# Designing a nanobody against RimM

The target is the ribosome maturation factor RimM from Gammaproteobacteria, possibly just one domain of it: MSMKGKETMSNEKIVVGKFGATYGIRGWLKVFSYTDNAESIFDYSPWYINQKGKWVEYKVESWKRHNKGMVAKLEDMDVREDAHLMTNFEIAIDPAVLPELSED

The starting nanobody, numbered sequentially rather than by an antibody scheme: EVQLVESGGGLVQAGGSLRLSCVASGITDSLNIMAWYRQPPGNERDWVATIVYPLKIYADSVKGRFTVSRDNAKNTLYLQMNSLEPEDTATYYCWDYDRKIWGQGTLVTVSS

Folding the sequences together gives this model.
Amino acid sequence: MSMKGKETMSNEKIVVGKFGATYGIRGWLKVFSYTDNAESIFDYSPWYINQKGKWVEYKVESWKRHNKGMVAKLEDMDVREDAHLMTNFEIAIDPAVLPELSED
Amino acid sequence: EVQLVESGGGLVQAGGSLRLSCVASGITDSLNIMAWYRQPPGNERDWVATIVYPLKIYADSVKGRFTVSRDNAKNTLYLQMNSLEPEDTATYYCWDYDRKIWGQGTLVTVSS
């Protein structure tokens, strides 16, 4: 899905990716990263997921590479039916978790 | 009163490359969250890329072809555009998120 016409900042959050389809039946979801190093999306916690205009805080329990992409499991997201509700939702982080700019 | 000035636009053949610059003047401290947007003729302004140390974030349509970077000593933001397509034709703007200011834009035309 294209980011055309969409701001990368929403409600003081930085959008860094989005969920794709569910993976398996135990709550895993495909993750599409907008970062140049795709795995960098996992270096920051917590995640905020845009659920119909509201940012809801989640923590990543685990992630792994799968084929040419990545899959992640959120804490307490244990079944496909609940994970499916997250499909196509944006993933953001709070700018406050980023390191100081002194390391150019 | 910070001002942003884009440059580097021009006419380029499809498949070519251009490097855009955005120079910030009047800075009393550092740049932080900066972005490139573009406005195709007759269309709305679309997000292209954001740089916020240590992250570089790209729209799907440009990822792998465009690279955003900055030189903090010169208060300058760059956009390296490779493998240009006619659909990349637009006026390109830089944006300072914290200060809420736009540059004046630089026109990029990609011909087939």
């Amino acid at each position: 899905m294209s980011m055309k016409g969409k701001e990368t900042m929403s409600n003081e959050k930085i959008v860094v990716g989005k969920f794709g389809a569910t993976y398996g039946i135990r709550g895993w979801l495909k993750v599409f990263s907008y970062t140049d190093n795709a795995e960098s999306i996992f270096d920051y916690s917590p995640w905020y997921i845009n659920q119909k205009g509201k940012w809801v805080e989640y923590k990543v329990e685990s992630w792994k590479r799968h084929n040419k992409g990545m899959v992640a499991k959120l804490e307490d997201m244990d079944v496909r039916e609940d994970a499916h509700l997250m499909t196509n939702f944006e993933i953001a982080i709070d700018p406050a978790v980023l390191p100081e700019l002194s390391e150019d | 009163e910070v001002q942003l000035v884009e440059s580097g636009g021009g006419l380029v053949q499809a498949g070519g490359s251009l490097r855009l610059s955005c120079v910030a003047s009047g800075i009393t401290d550092s740049l932080n969250i900066m972005a490139w947007y573009r406005q195709p003729p007759g269309n709305e302004r679309d997000w292209v890329a954001t740089i916020v140390y240590p992250l570089k974030i790209y729209a799907d349509s440009v990822k792998g072809r465009f690279t955003v970077s900055r030189d903090n000593a010169k208060n300058t933001l760059y956009l390296q555009m490779n493998s240009l397509e006619p659909e990349d034709t637009a006026t390109y703007y830089c944006w300072d998120y914290d200060r809420k200011i736009w540059g004046q834009g630089t026109l990029v035309t990609v011909s087939s």

Every structure and outcome here is a model's prediction, plausible but untested by experiment.

1. The first swap is Y53K, in the binder's CDR2 loop, where Tyr53 rests against the target's Pro99, Glu100 and Leu101. The result is a poorer predicted binder, so the starting sequence remains the working design. The model cannot place the variant with confidence. Lysine might seem a natural partner for Glu100, but its charge may sit badly beside the nonpolar proline and leucine.

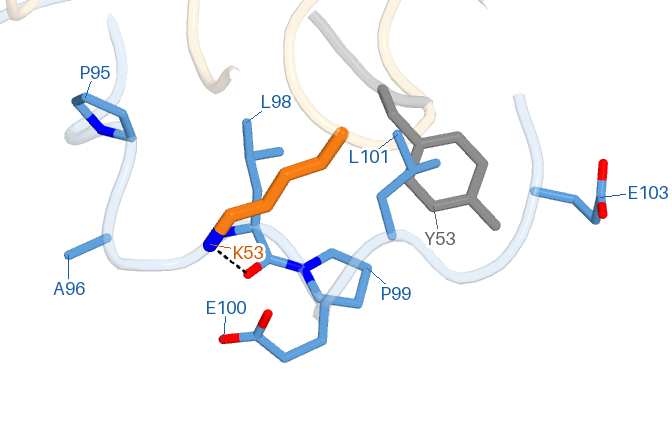
Y53K near target Pro99, Glu100 and Leu101, with the old side chain in gray, the new one in orange and the target's residues in blue. Here and below, any dashes link polar atoms that lie close in one sampled model; the text follows the consensus of the predictions, so the two can differ.

2. This design pairs N32T in CDR1 with I57L in CDR2. Asn32 has no lasting contact with the target, while Ile57 touches the target's Tyr34. The pair scores above the start and becomes the working design. The binder shifts, and Leu57 now meets Val16 and Thr35 as well as Tyr34, while Thr32 makes no consistent contact. Leucine branches farther from the backbone than isoleucine and may fit this patch better, although neither swap is tested alone.

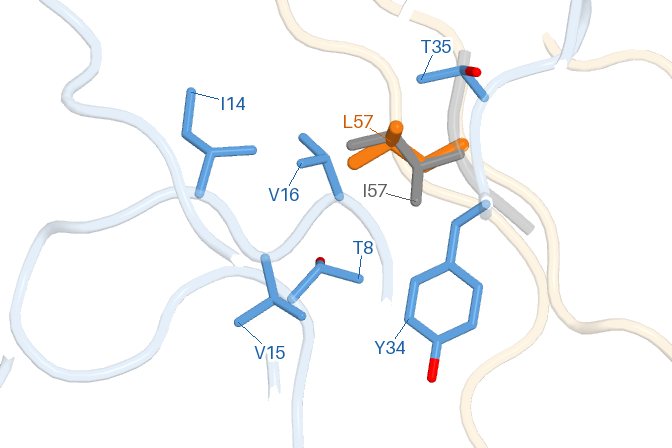
I57L beside target Val16, Tyr34 and Thr35.

3. Next comes Y97Q in CDR3. Tyr97 originally lay against the target's Met9, but has no stable partner in the working design. The swap gives a better predicted binder and is kept. Gln97 rests on the target's Asn11 and hydrogen-bonds to its backbone, suggesting that a flexible amide suits this polar stretch. Meanwhile, the target's Ile14 loses contact with binder Val52 and gains it with Leu55.

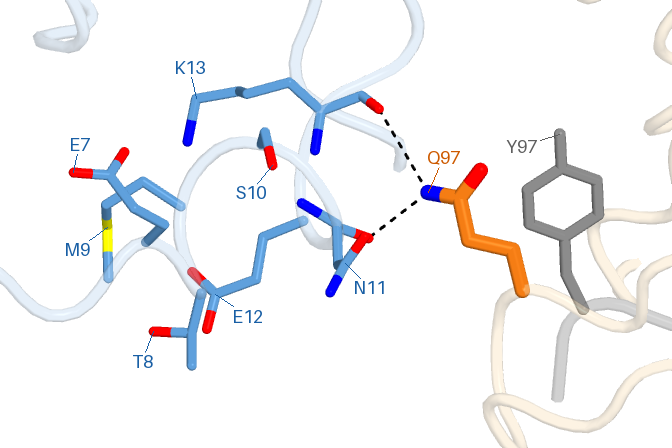
Y97Q near target Met9, Asn11 and Glu12.

4. L31W in CDR1 is combined with V52E in CDR2. Leu31 touches the target's Leu101, and Val52 its Leu98. This design scores far below the working design, and both swaps are dropped. No reliable binding arrangement emerges. Glutamate may bring charge into a greasy contact, or tryptophan may crowd its surroundings, and the two effects cannot be separated.

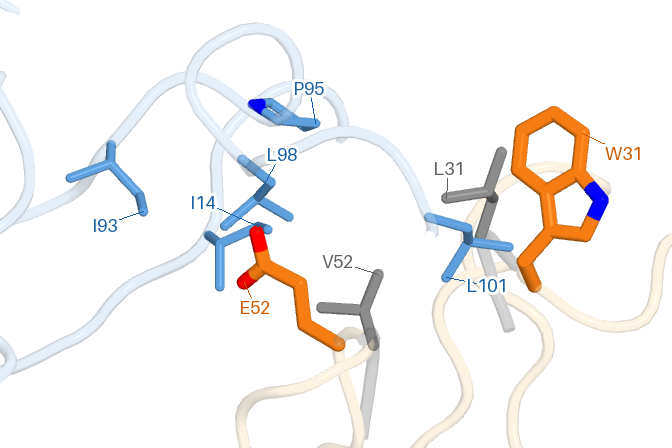
L31W and V52E, laid onto the earlier design's pose, near target Ile14, Leu98 and Leu101.

5. I33W enlarges a CDR1 residue that now sits against the target's Ile14 and Pro95. The variant is a better predicted binder and takes over as the working design. Trp33 keeps both contacts and extends to Glu12 and Lys13, probably because its broad ring spans more of the surface. Elsewhere on the binder, Val52 regains Ile14, Gln97 hydrogen-bonds to Glu12, and Lys100 forms a salt bridge with that same glutamate.

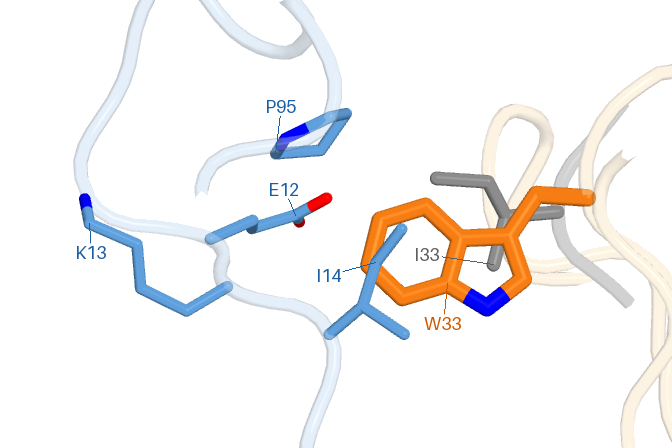
I33W with target Glu12, Lys13, Ile14 and Pro95.

6. Y53N puts a small amide in place of the tyrosine, which at this stage lies on the target's Pro99 and Leu101. It scores below the working design, so tyrosine stays. Asn53 only grazes Leu101. A polar group may be an awkward neighbor for these nonpolar residues, particularly when it offers little packing in return.

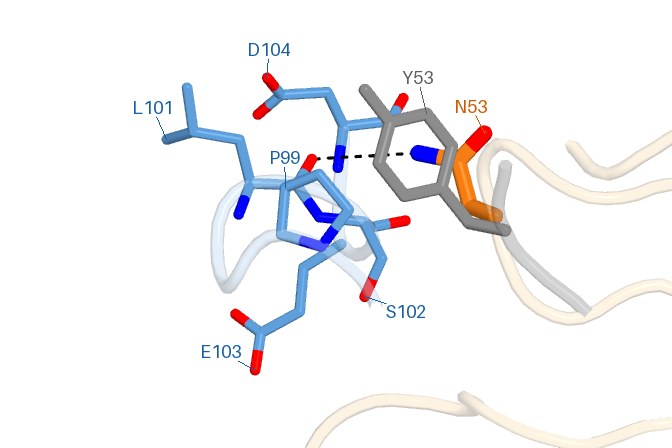
Y53N near target Pro99 and Leu101.

7. Two adjacent CDR2 residues change in P54V and L55V. Pro54 contacts the target's Leu98 and Pro99, and Leu55 nestles among its Ile14, Tyr44 and Leu98. The outcome is a much poorer predicted binder, which is set aside. In a shifted pose, Val54 meets Pro99 and Leu101, Val55 meets Leu98 and Pro99, and binder Tyr53 loses Leu101. Valine may be too short to reach Ile14 and Tyr44, and removing proline may loosen the loop; either could be responsible.

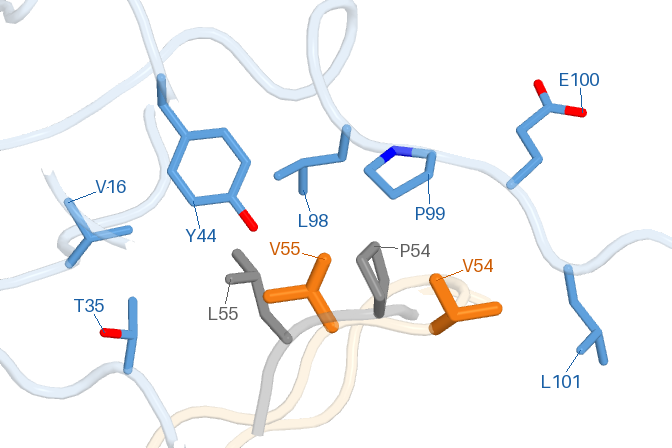
P54V and L55V near target Tyr44, Leu98, Pro99 and Leu101.

8. L55A trims the binder's Leu55 to a methyl group, removing most of the side chain that touches the target's Ile14, Tyr44 and Leu98. The design scores far below the working design and is discarded. The model finds no dependable pose for it. Since only one residue changes, the result suggests that filling this hydrophobic pocket is central to holding the binder in place.

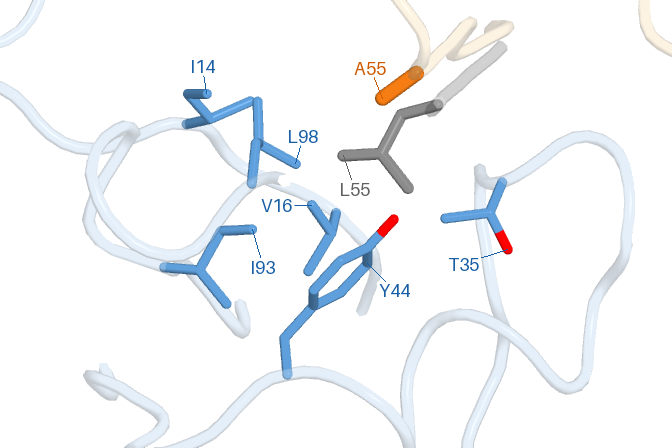
L55A among target Ile14, Tyr44 and Leu98.

9. W33E substitutes an acid for the CDR1 ring that covers the target's Glu12, Lys13, Ile14 and Pro95. This makes a poorer predicted binder, and Trp33 is retained. Glu33 just brushes Ile14, the pose moves, and binder Leu55 loses its own contact with Ile14. Glutamate forms no salt bridge with Lys13, and probably lacks the flat surface needed to cover this patch.

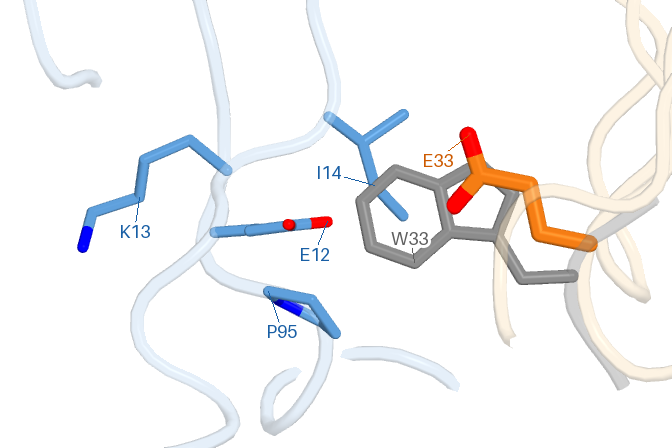
W33E near target Glu12, Lys13, Ile14 and Pro95.

10. V52I adds a single carbon to a CDR2 side chain lying against the target's Ile14 and Leu98. It scores below the working design and is not carried forward. Ile52 touches the same two residues, so the contacts do not explain the difference. The space may simply be too snug for a larger group.

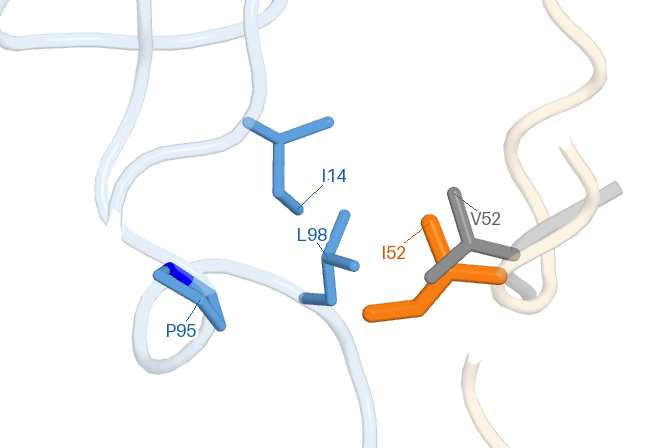
V52I beside target Ile14 and Leu98.

11. With L55R, a long, positively charged side chain replaces the leucine that contacts the target's Ile14, Tyr44 and Leu98. The variant is a far poorer predicted binder, leaving the working design unchanged. Its placement on the target is uncertain. Burying arginine would mean stripping water from its charge, and this largely nonpolar pocket probably offers little compensation.

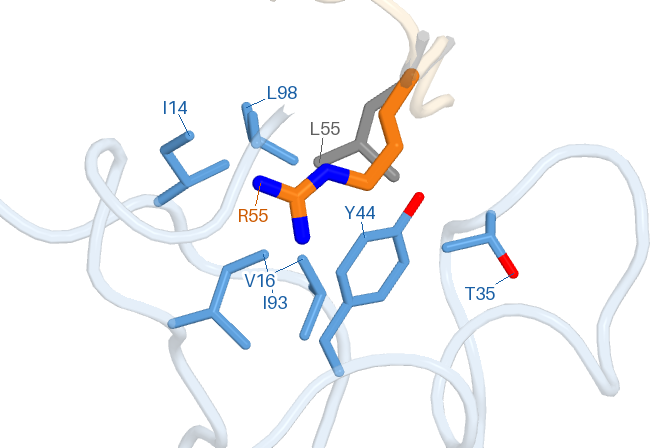
L55R, laid onto the earlier design's pose, among target Ile14, Tyr44 and Leu98.

12. Y53G removes the side chain that rests on the target's Pro99 and Leu101. The design scores about level with the working design, which keeps its tyrosine. Gly53 has only a faint contact with Leu101, and binder Pro54 loses Leu98. The ring therefore appears dispensable. Lysine and asparagine may have suffered from what they introduced, or glycine's flexibility may offset the lost packing; the contacts do not settle which.

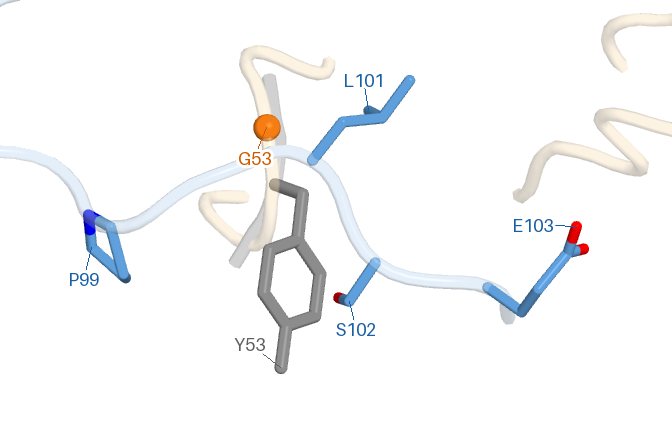
Y53G near target Pro99 and Leu101.

13. L57Y places an aromatic ring where the binder's Leu57 meets the target's Val16, Tyr34 and Thr35. It scores well below the working design, by a large margin, and leucine stays. The binder adopts a different pose, with Tyr57 against Ile14 and hydrogen-bonded to the backbone of Val15. The ring is probably too bulky for the original site, and the new hydrogen bond does not appear to repay the rearrangement.

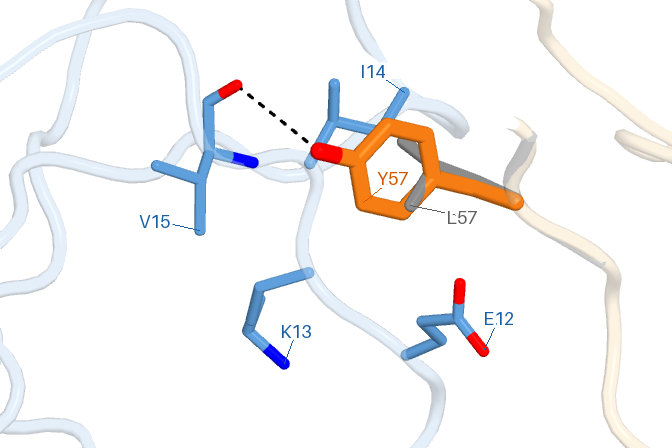
L57Y, with the old binder laid onto the new pose, near target Ile14 and Val15.

14. This design joins D29N in CDR1 to L55W in CDR2. Asp29 has no persistent target contact, whereas Leu55 sits among the target's Ile14, Tyr44 and Leu98. Together they yield a much poorer predicted binder, and neither is kept. Asn29 also lacks a steady partner. Trp55 reaches Val16, Thr35, Tyr44, Ile93 and Leu98, but gives up Ile14, while binder Val52 loses Leu98. Touching more residues need not mean fitting better: the ring may overfill the pocket, though D29N could also contribute.

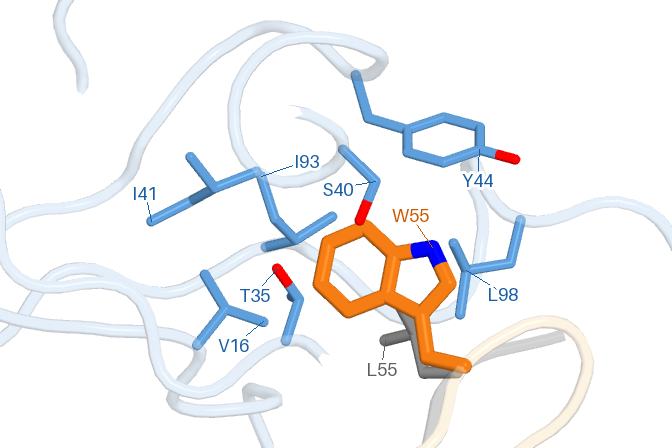
L55W among target Val16, Thr35, Tyr44, Ile93 and Leu98.

15. W33N exchanges the binder's tryptophan, spread over the target's Glu12, Lys13, Ile14 and Pro95, for a short, neutral amide. The design falls below the working design and is dropped. Asn33 holds no consistent contact with the target. Because an uncharged replacement loses ground just as glutamate does, missing surface area is a likelier common cause than charge.

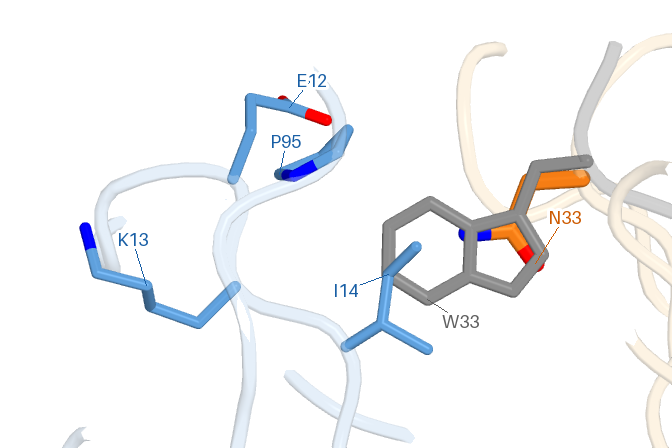
W33N near target Glu12, Lys13, Ile14 and Pro95.

16. L55Q keeps roughly the size of the leucine lodged against the target's Ile14, Tyr44 and Leu98, but gives it a polar tip. The result is a far poorer predicted binder, so Leu55 remains. The nanobody docks differently, with Gln55 touching Ile14 and Val15 and hydrogen-bonding to the Val15 backbone. Similar size is apparently not enough, and the pocket seems to need both leucine's shape and its nonpolar character.

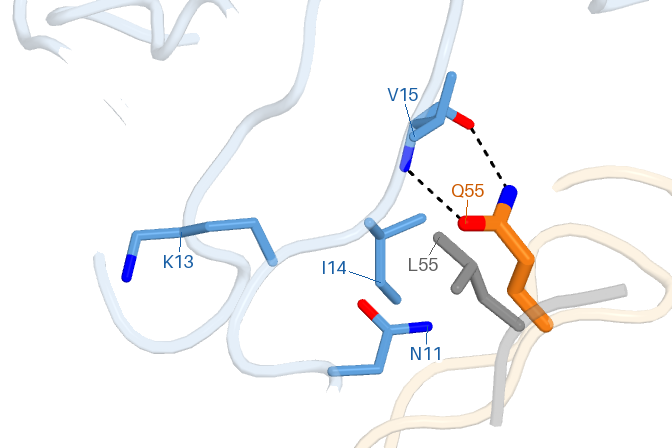
L55Q, with the old binder laid onto the new pose, near target Ile14 and Val15.

17. W33S and Q97N shorten side chains in CDR1 and CDR3. Trp33 covers the target's Glu12, Lys13, Ile14 and Pro95, and Gln97 hydrogen-bonds to Glu12. The pair scores below the working design and is not adopted. The pose shifts, Ser33 has no stable contact, Asn97 only skims Met9 and Asn11, and binder Lys100 loses its salt bridge to Glu12. Losing the ring could explain this, as in other swaps of Trp33, so the cost of the shorter amide remains unclear.

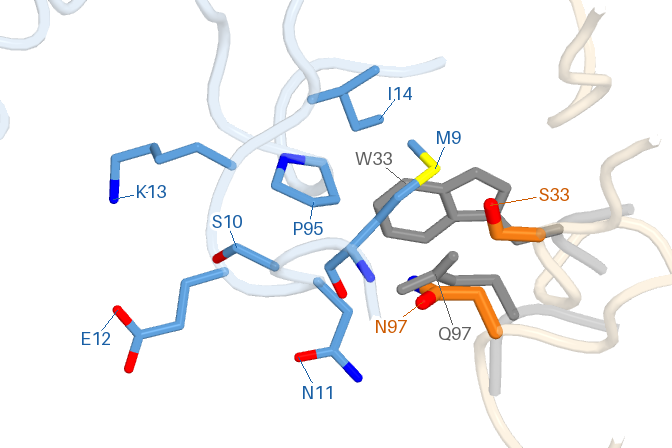
W33S and Q97N near target Met9, Asn11, Glu12, Ile14 and Pro95.

The best design overall is the fifth, which carries N32T, I33W, I57L and Y97Q. It is a far better predicted binder than the start, and its interface is modelled with confidence.

Its sequence is: EVQLVESGGGLVQAGGSLRLSCVASGITDSLTWMAWYRQPPGNERDWVATIVYPLKLYADSVKGRFTVSRDNAKNTLYLQMNSLEPEDTATYYCWDQDRKIWGQGTLVTVSS

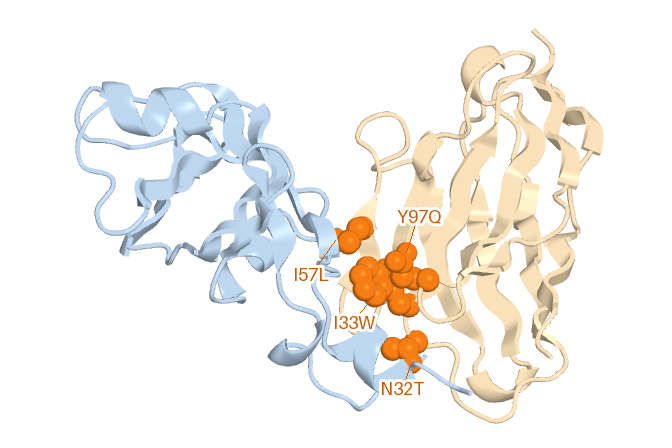
The whole final complex, with the target in pale blue, the binder in pale orange and the side chains that differ from the start as orange spheres.

The predictions favor a closely fitted hydrophobic core supplied by CDR2. Binder position 55 wants leucine against the target's Ile14, Tyr44 and Leu98, and every design with something smaller, larger, polar or charged there fares far worse. Position 52 prefers valine to isoleucine beside the target's Ile14 and Leu98. Position 57 suits leucine, rather than a bulky tyrosine, against Val16, Tyr34 and Thr35. Pro54 is reasonable to retain, though it is never changed alone.

Around that core, the predictions favor a broad tryptophan at binder position 33, covering the target's Glu12, Lys13, Ile14 and Pro95. Glutamine at 97 and lysine at 100 give Glu12 polar and charged partners, although binder Asp98 leaves a like charge nearby. Position 53 accepts tyrosine or glycine.

Other modelled contacts are never varied directly. Binder Lys56 and Tyr58 form backbone-to-backbone hydrogen bonds with the target's Asp36 and Tyr34, respectively. In the framework, Trp47 rests on Tyr34, and Lys63 hydrogen-bonds to the backbone of the target's Ser33 and Thr35.

The predictions argue against adding charge or polarity to the core, enlarging its side chains, putting lysine or asparagine at 53, and trading the ring at 33 for a smaller polar residue.